# Substitutions in a nanobody against UPF0250 protein Q91_1753

The target was UPF0250 protein Q91_1753 from Gammaproteobacteria.

Target sequence: MTDNPDDQHNALMDYPCEFTIKTMGLSNIEFDVIVVEIVRRHAPDLSENAVSSKFSKSKKYVSVSITLTAQNKQQMDAIYQDLTDCEHVLMSL

Starting nanobody (VHH), numbered sequentially rather than by an antibody scheme: EVQLVESGGGLVQPGGSLTLSCAASGSISSFDALAWYRQAPGKKRELVAGIASTGYTHYMDSVKGRFTISRDNAKNSVYLQMNSLRAEDTAVYYCTASSELHLDEEDFDYWGQGTLVTVSS

Predicted complex (target, then binder):
Amino acid sequence: MTDNPDDQHNALMDYPCEFTIKTMGLSNIEFDVIVVEIVRRHAPDLSENAVSSKFSKSKKYVSVSITLTAQNKQQMDAIYQDLTDCEHVLMSL
Amino acid sequence: EVQLVESGGGLVQPGGSLTLSCAASGSISSFDALAWYRQAPGKKRELVAGIASTGYTHYMDSVKGRFTISRDNAKNSVYLQMNSLRAEDTAVYYCTASSELHLDEEDFDYWGQGTLVTVSS
Repeated sequence: MTDNPDDQHNALMDYPCEFTIKTMGLSNIEFDVIVVEIVRRHAPDLSENAVSSKFSKSKKYVSVSITLTAQNKQQMDAIYQDLTDCEHVLMSL
Repeated sequence: EVQLVESGGGLVQPGGSLTLSCAASGSISSFDALAWYRQAPGKKRELVAGIASTGYTHYMDSVKGRFTISRDNAKNSVYLQMNSLRAEDTAVYYCTASSELHLDEEDFDYWGQGTLVTVSS
């Protein structure tokens, strides 16, 4: 998961900008709560309308999408570092 | 519509290595998840490994440390490096793609026809 991060996050360097973070985890935990907590560490005024989720067809997995106004690279790097460090985040975009 | 074609399967001895390739007829960069599945005779299909468009990977426990999934967007290709092969790895291996970031079999919209890997025991 750390083996070749996609540089597309860095290519969106015209801050501030609207950005959507998408993550995936197992549905048998409160994955949305976990992801929102991570993002709010770095974006504390995140609206609850910014968050959406979708179950996989078998409901084994859930993807959580969070749309925020990204203020700078340091903010986004910190968010993605915390997502990468979280054992419950199985994949992220 | 994208077509996926696997290659690289064959007969290999236990402890051997094989590299599977999957060529896509179009761009793979728009898919959120790419994966390899396998199906042994008489068994259910099972996820082997998945890779997100960002390079995040996920592996089933029995292949961790032995198999490596990778992608090359410029070549529209997905690979599975398989090392330290065991008889239990004998299966038809399928390349798959999904526009969703999920690893359920049912979320994968595109499937190759499969390539057979036989590990002699």

All structures and binding changes described here were computed, not measured.

## Round 1: p.Ile51Leu, p.Ser53Ile and p.Tyr56Met

In the model, combining p.Ile51Leu, p.Ser53Ile and p.Tyr56Met in the binder's CDR2 seemed to hurt binding. Binder Tyr56 had lain against target Met91 and Ser92 and hydrogen-bonded to target Thr84. Methionine kept the packing and reached target Val89, but lost the hydrogen bond. Binder Ile53 gained contact with target Leu93, while position 51 still only grazed target Met91. The lost bond may have outweighed the added packing, although no substitution was tested alone. The starting design remained the parent sequence.

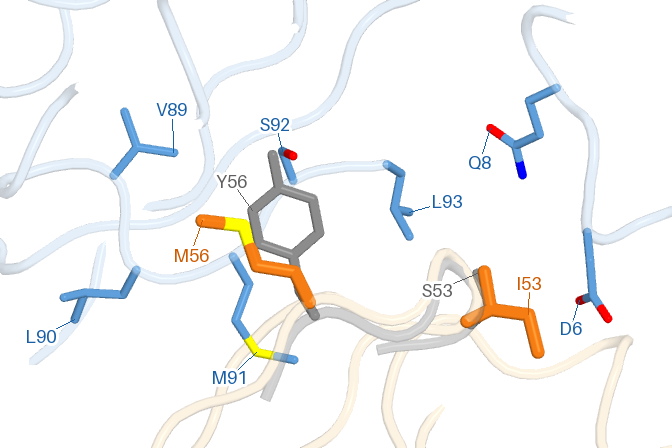
Binder p.Tyr56Met and p.Ser53Ile near target Val89 to Leu93, with old side chains gray, new ones orange and target residues blue. In every panel, a dashed line is a polar contact in that particular model; some don't hold up in repeat predictions, and the text doesn't count them.

## Round 2: p.Tyr56Lys, p.Glu100Thr and p.Leu103Phe

Upon p.Tyr56Lys, p.Glu100Thr and p.Leu103Phe, the complex was predicted to form far less readily. In the parent sequence's CDR3, Glu100 made a salt bridge with target Lys54, and Leu103 rested on a hydrophobic patch of target Met24, Tyr61 and Met91. The variant could not be placed reliably on the target, so its contacts were unknown and the loss could not be assigned to one substitution. None was kept.

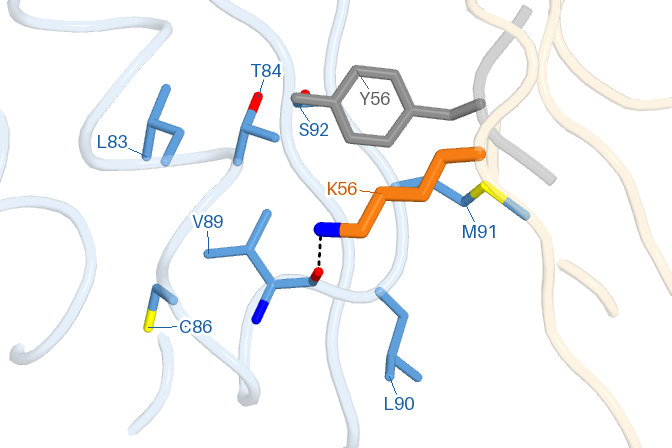
Binder p.Tyr56Lys with target Leu83, Thr84 and Val89 to Ser92.

## Round 3: p.Glu100Trp

With p.Glu100Trp introduced alone, the predicted affinity fell sharply. A bulky neutral ring replaced the carboxylate that had paired with target Lys54, and again no dependable binding geometry emerged. Loss of the charge pair was a plausible cause that would also apply to threonine, though an altered CDR3 shape was possible too. The parent sequence kept Glu100.

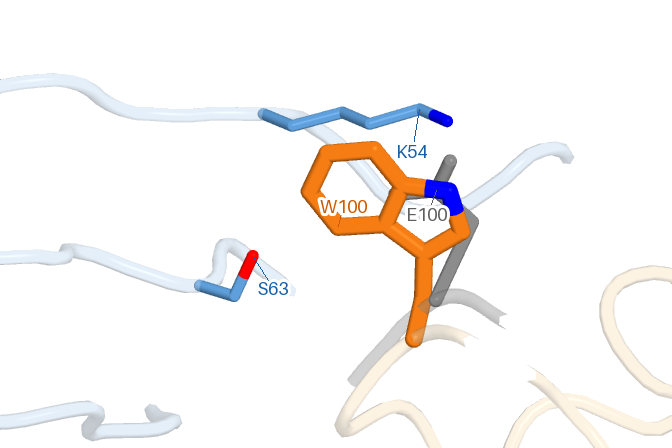
Binder p.Glu100Trp with target Lys54 and Ser63.

## Round 4: p.Glu100Phe, p.Leu103Met and p.Asp107Leu

As a result of p.Glu100Phe, p.Leu103Met and p.Asp107Leu, much of the computed affinity was lost. Hydrophobic groups replaced two CDR3 acids: Glu100, the partner of target Lys54, and Asp107, which had hydrogen-bonded to the backbone of target Lys57. The model left the variant's placement uncertain, as it had for both earlier variants lacking Glu100. This suggested that the lysine-rich part of the target favored acidic partners. The variant was discarded.

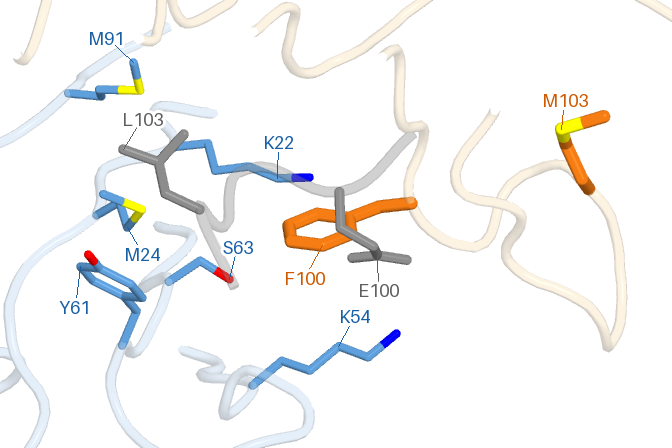
Binder p.Leu103Met and p.Glu100Phe, overlaid on the parent sequence's pose, with target Met24, Lys54, Tyr61 and Met91.

## Round 5: p.Tyr56Trp

With p.Tyr56Trp, predicted binding went up. The CDR2 residue gave up its hydrogen bond to target Thr84 and formed one to the backbone of target Leu90. It still covered target Met91 and Ser92, and now spread over target Leu83, Thr84, Val89 and Leu90. An indole offers both a broad nonpolar face and a hydrogen-bond donor, and either could have suited this largely hydrophobic surface. The variant became the parent sequence.

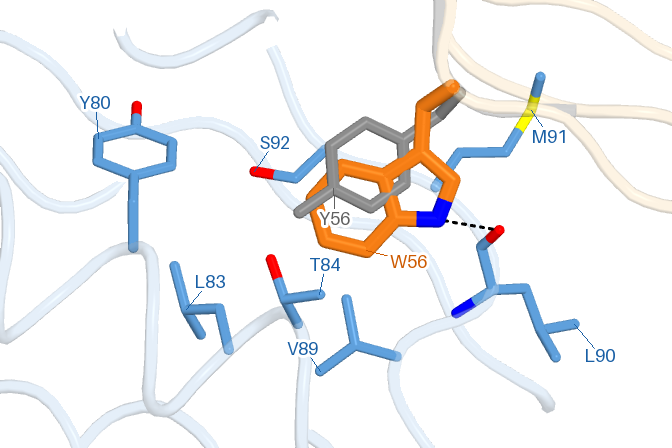
Binder p.Tyr56Trp with target Leu83, Thr84 and Val89 to Ser92.

## Round 6: p.Thr54Asn and p.His102Thr

For the variant with p.Thr54Asn and p.His102Thr, the computed verdict was a greatly improved binder. In CDR2, Asn54 behaved as threonine had, bonding to the backbone of target Ser92 and touching target Leu93. In CDR3, His102 had hydrogen-bonded to target Ser63 and the backbone of target Lys54, whereas Thr102 only brushed target Met24, Ser56 and Met91. Binder Glu106 also lost its backbone hydrogen bond to target Lys57.

In exchange, binder Ala52, Leu101 and Leu103 gained contact with target Leu93, Ser92 and Leu90, respectively. A smaller residue at binder position 102 may have let the nanobody settle against this terminal strand, but the two substitutions were not separated. Both were carried forward.

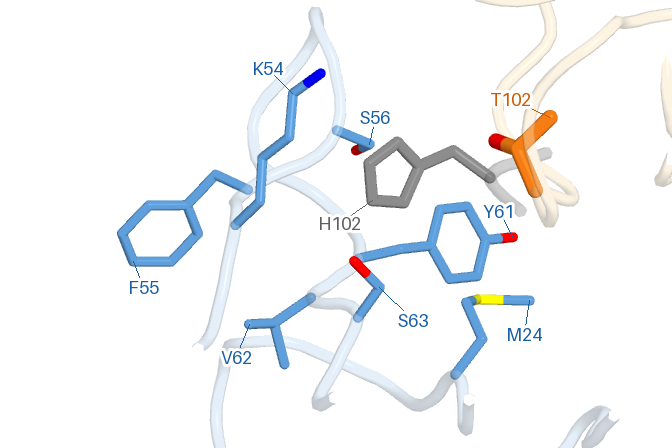
Binder p.His102Thr with target Met24, Lys54, Ser56 and Ser63.

## Round 7: p.Asn54Phe, p.Trp56Phe and p.Leu101Met

Together, p.Asn54Phe, p.Trp56Phe and p.Leu101Met seemed to hurt modelled binding severely. Binder Phe54 contacted target Gln8 in place of Ser92 and Leu93, and binder Phe56 no longer reached target Val89 or Leu90. Binder Met101 kept the partners that leucine had. Because a phenyl ring has no hydrogen-bond donor, the bonds to the target backbone at Leu90 and Ser92 disappeared, which probably contributed to the decline. The parent sequence was retained.

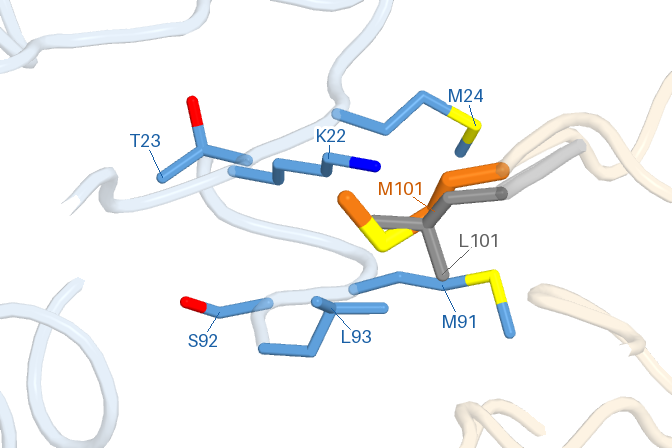
Binder p.Leu101Met with target Lys22 to Met24 and Met91 to Leu93.

## Round 8: p.Ser53Asp, p.Leu103Phe and p.Glu106Asp

Upon p.Ser53Asp, p.Leu103Phe and p.Glu106Asp, the modelled complex formed less readily. Binder Asp53, like serine, only skimmed target Leu93, and binder Phe103 met the same target residues as leucine: Met24, Tyr61, Leu90 and Met91. Binder Asp106 lost contact with target Ser58 but gained a backbone hydrogen bond to target Lys57. These modest differences did not explain the result. The substitutions were dropped.

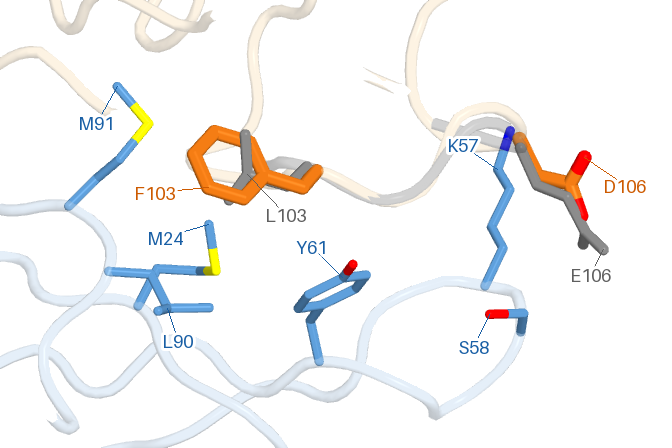
Binder p.Leu103Phe and p.Glu106Asp with target Met24, Lys57, Ser58, Tyr61, Leu90 and Met91.

## Round 9: p.Trp56Ser

With p.Trp56Ser introduced, the predicted affinity held roughly steady. The indole's broad packing and its bond to target Leu90 gave way to a hydrogen bond from serine to the backbone of target Ser92. A salt bridge between binder Asp109 and target Lys57 was also lost. Bonding to the strand's backbone, which tryptophan and serine both did, may therefore have mattered more here than bulk. The parent sequence kept Trp56.

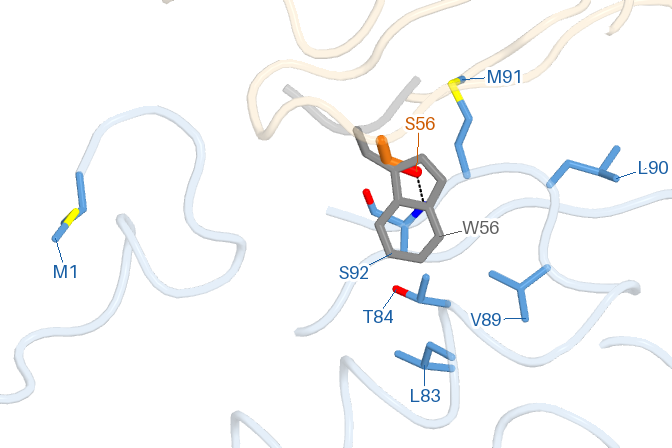
Binder p.Trp56Ser with target Leu83, Thr84 and Val89 to Ser92.

## Round 10: p.Thr57Ile and p.Leu103Tyr

As a result of p.Thr57Ile and p.Leu103Tyr, a large amount of predicted affinity was lost. Binder Tyr103 kept leucine's partners and added a hydrogen bond to the backbone of target Leu90, while binder Ile57 lost threonine's faint contact with that residue. Elsewhere, binder Ala52, Trp56 and His58 lost their packing against target Leu93, Leu83 and Leu90, respectively. The larger ring may have pushed CDR2 away, or Ile57 may have disturbed that loop directly. Neither substitution was kept.

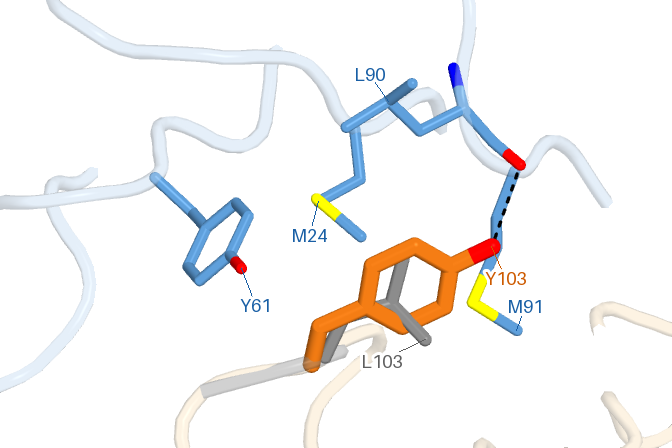
Binder p.Leu103Tyr with target Met24, Tyr61, Leu90 and Met91.

## Round 11: p.Trp56Ser, p.Ser99Tyr and p.Leu101Phe

With p.Trp56Ser, p.Ser99Tyr and p.Leu101Phe, computed binding went up. Binder Phe101 occupied leucine's site across two target strands, Lys22 to Met24 and Met91 to Leu93. Binder Ser56 again bonded to the backbone of target Ser92, and position 99 made no lasting contact before or after. Binder Ala52 shifted from target Leu93 to Met91, binder Asp107 lost its packing against target Ser56, and binder Asp109 lost its salt bridge.

Since p.Trp56Ser alone had been about neutral, fuller filling of the hydrophobic site by Phe101 was a reasonable explanation, although an indirect effect of Tyr99 could not be excluded. All three substitutions entered the parent sequence.

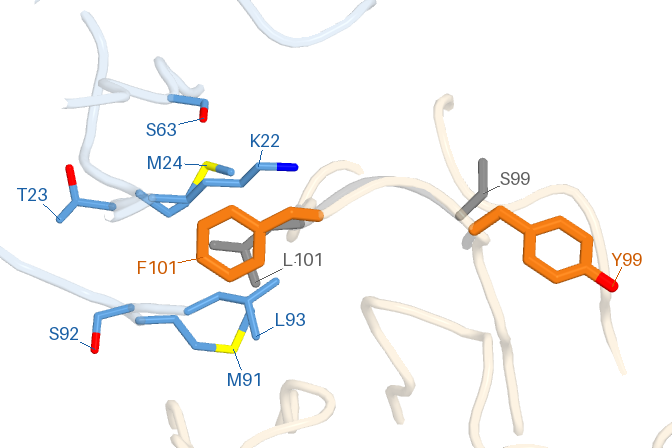
Binder p.Leu101Phe and p.Ser99Tyr with target Lys22 to Met24 and Met91 to Leu93.

## Round 12: p.Glu106Asp

On its own, p.Glu106Asp seemed binding-neutral in the model. The shorter CDR3 side chain stayed against target Lys57 but no longer reached target Ser58. That contact apparently counted for little when the negative charge was preserved. The parent sequence was unchanged.

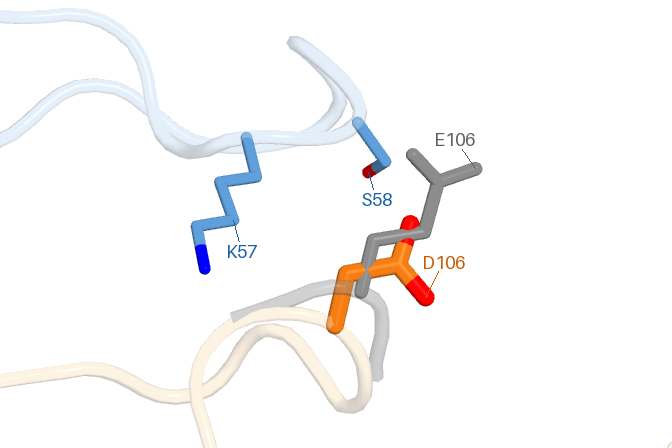
Binder p.Glu106Asp with target Lys57 and Ser58.

## Round 13: p.His58Leu

Upon p.His58Leu, the complex was predicted to form far less readily. This CDR2 histidine had rested against target Leu90. Leucine kept that contact and added target Met91, while binder Ala52 lost its own contact with that methionine. Leucine may have disrupted the local fit, but so small an exchange did not account for the size of the loss. His58 was retained.

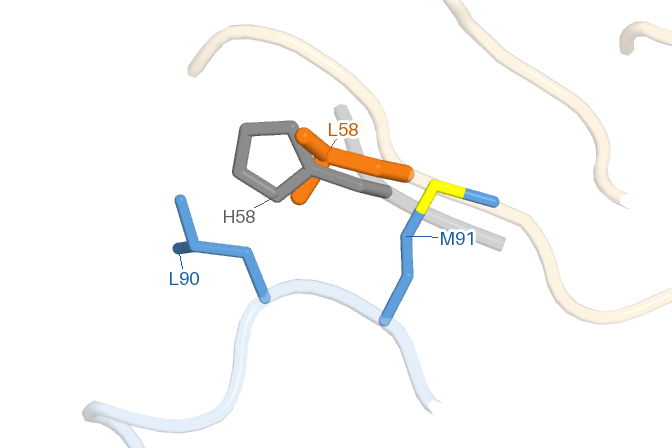
Binder p.His58Leu with target Leu90 and Met91.

## Round 14: p.Ser53Arg and p.Thr57Met

With p.Ser53Arg and p.Thr57Met introduced, the computed affinity held about steady. Binder Arg53 leaned on target Leu93 more fully than serine had, and binder Met57, like threonine, only grazed target Leu90 and Met91. Both CDR2 positions appeared to lie at the rim, where long flexible side chains can extend into solvent. Neither substitution was adopted.

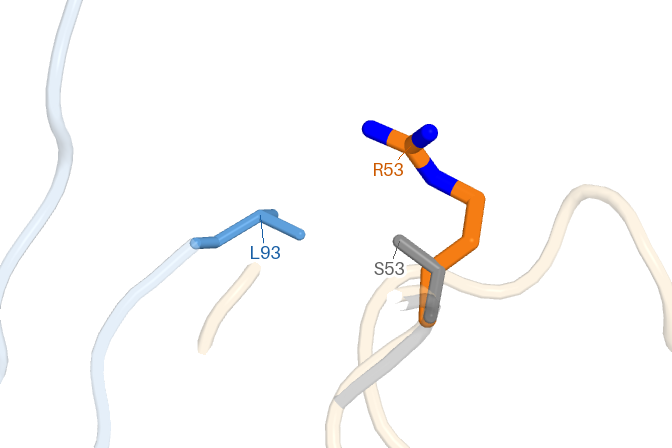
Binder p.Ser53Arg with target Leu93.

## Round 15: p.Ser53Ile and p.Asp107Tyr

As a result of p.Ser53Ile and p.Asp107Tyr, predicted affinity declined. Binder Ile53 gained contact with target Leu93. Binder Tyr107 kept the hydrogen bond to the backbone of target Lys57 and added packing against target Ser56 and Lys57. Removing an acid beside this lysine-rich loop may have been costly, but p.Ser53Ile had also been part of the round 1 variant and could have contributed. The parent sequence stood.

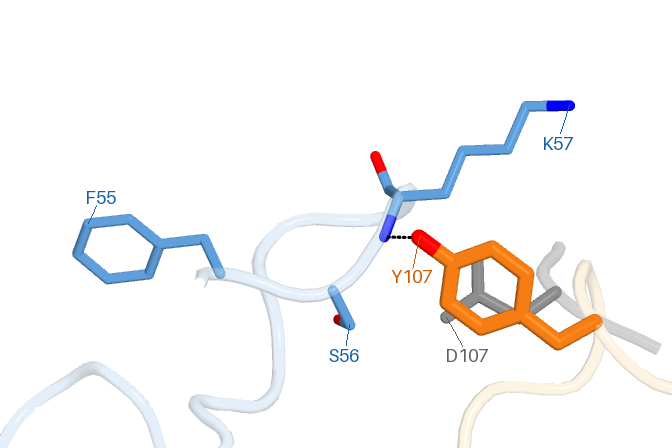
Binder p.Asp107Tyr with target Phe55, Ser56 and Lys57.

## Round 16: p.Thr57Asn

With p.Thr57Asn, modelled binding stayed about where it was. Threonine and asparagine both made only glancing contact with target Leu90 and Met91, consistent with a peripheral role for this side chain. The parent sequence kept Thr57.

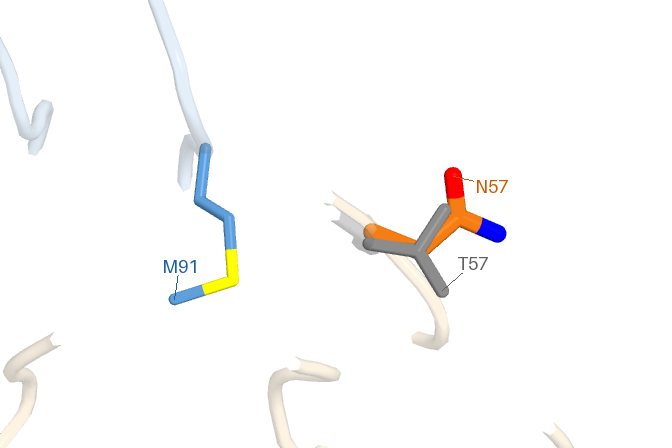
Binder p.Thr57Asn with target Met91.

## Round 17: p.Asn54Ile and p.Phe101Val

For the variant with p.Asn54Ile and p.Phe101Val, the predicted verdict was an impaired binder. Binder Ile54 still touched target Leu93 but lost the hydrogen bond to target Ser92. Binder Val101 reached only target Met91 and Leu93, leaving the strand from Lys22 to Met24. New contacts from binder Ser56 to target Ser92 and from binder Thr102 to target Met24 apparently did not compensate. The missing bond, the underfilled site or both could have been responsible, and the variant was set aside.

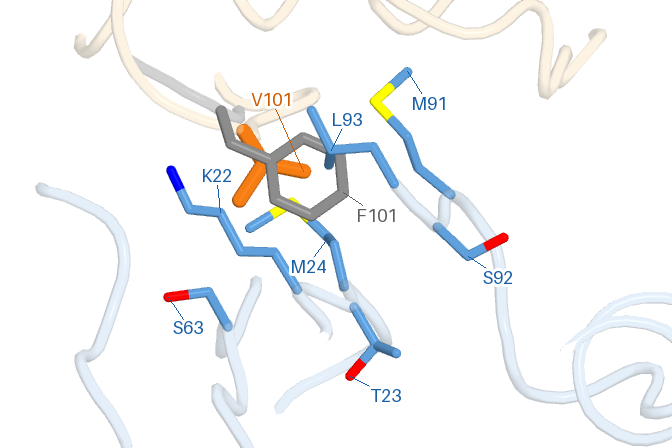
Binder p.Phe101Val with target Lys22 to Met24 and Met91 to Leu93.

## Final design and target preferences

The best design came from round 11 and differed from the start by p.Thr54Asn, p.Tyr56Ser, p.Ser99Tyr, p.Leu101Phe and p.His102Thr. It was predicted to bind far better than the starting nanobody, and its interface was modelled with confidence.

Final sequence: EVQLVESGGGLVQPGGSLTLSCAASGSISSFDALAWYRQAPGKKRELVAGIASNGSTHYMDSVKGRFTISRDNAKNSVYLQMNSLRAEDTAVYYCTASYEFTLDEEDFDYWGQGTLVTVSS

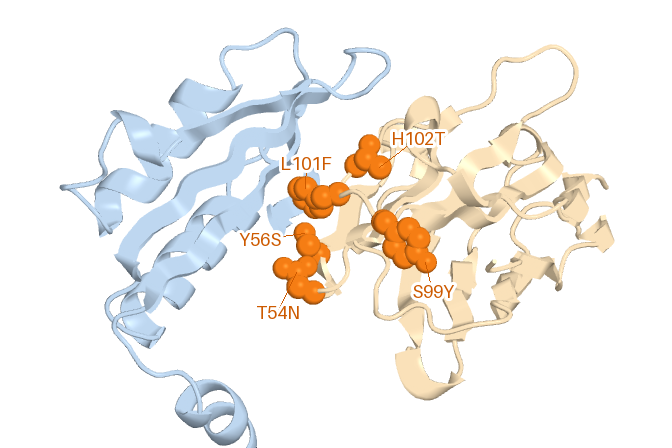
The whole final complex, with the target pale blue, the binder pale orange and side chains that differ from the start as orange spheres.

The predictions favored a hydrophobic CDR3 center over target Met24 and Met91, with a large residue such as phenylalanine at binder position 101 and leucine at 103. Threonine between them accompanied the largest predicted gain, together with binder Asn54. Along the target's terminal strand, the favored CDR2 used Asn54 and Ser56 to hydrogen-bond to the backbone of target Ser92. Binder His58, Ala52 and CDR1 Asp32 lay against target Leu90, Met91 and Leu93, respectively.

Acidic binder residues faced the target loop from Ser56 to Ser58: Asp104, which hydrogen-bonded along it and was never varied, Glu106, where aspartate served about equally, and Asp107. The predictions also favored keeping binder Glu100, although it was varied only in the starting design and its salt bridge was not among the final contacts.

The clearest substitutions to avoid were p.Glu100Trp and p.His58Leu, each strongly disfavored alone. Aromatic residues at binder position 103, nonpolar residues at 54, valine at 101 and loss of the acid at 107 appeared only in combinations, all predicted to bind less well. Added contact alone was a poor guide to predicted binding.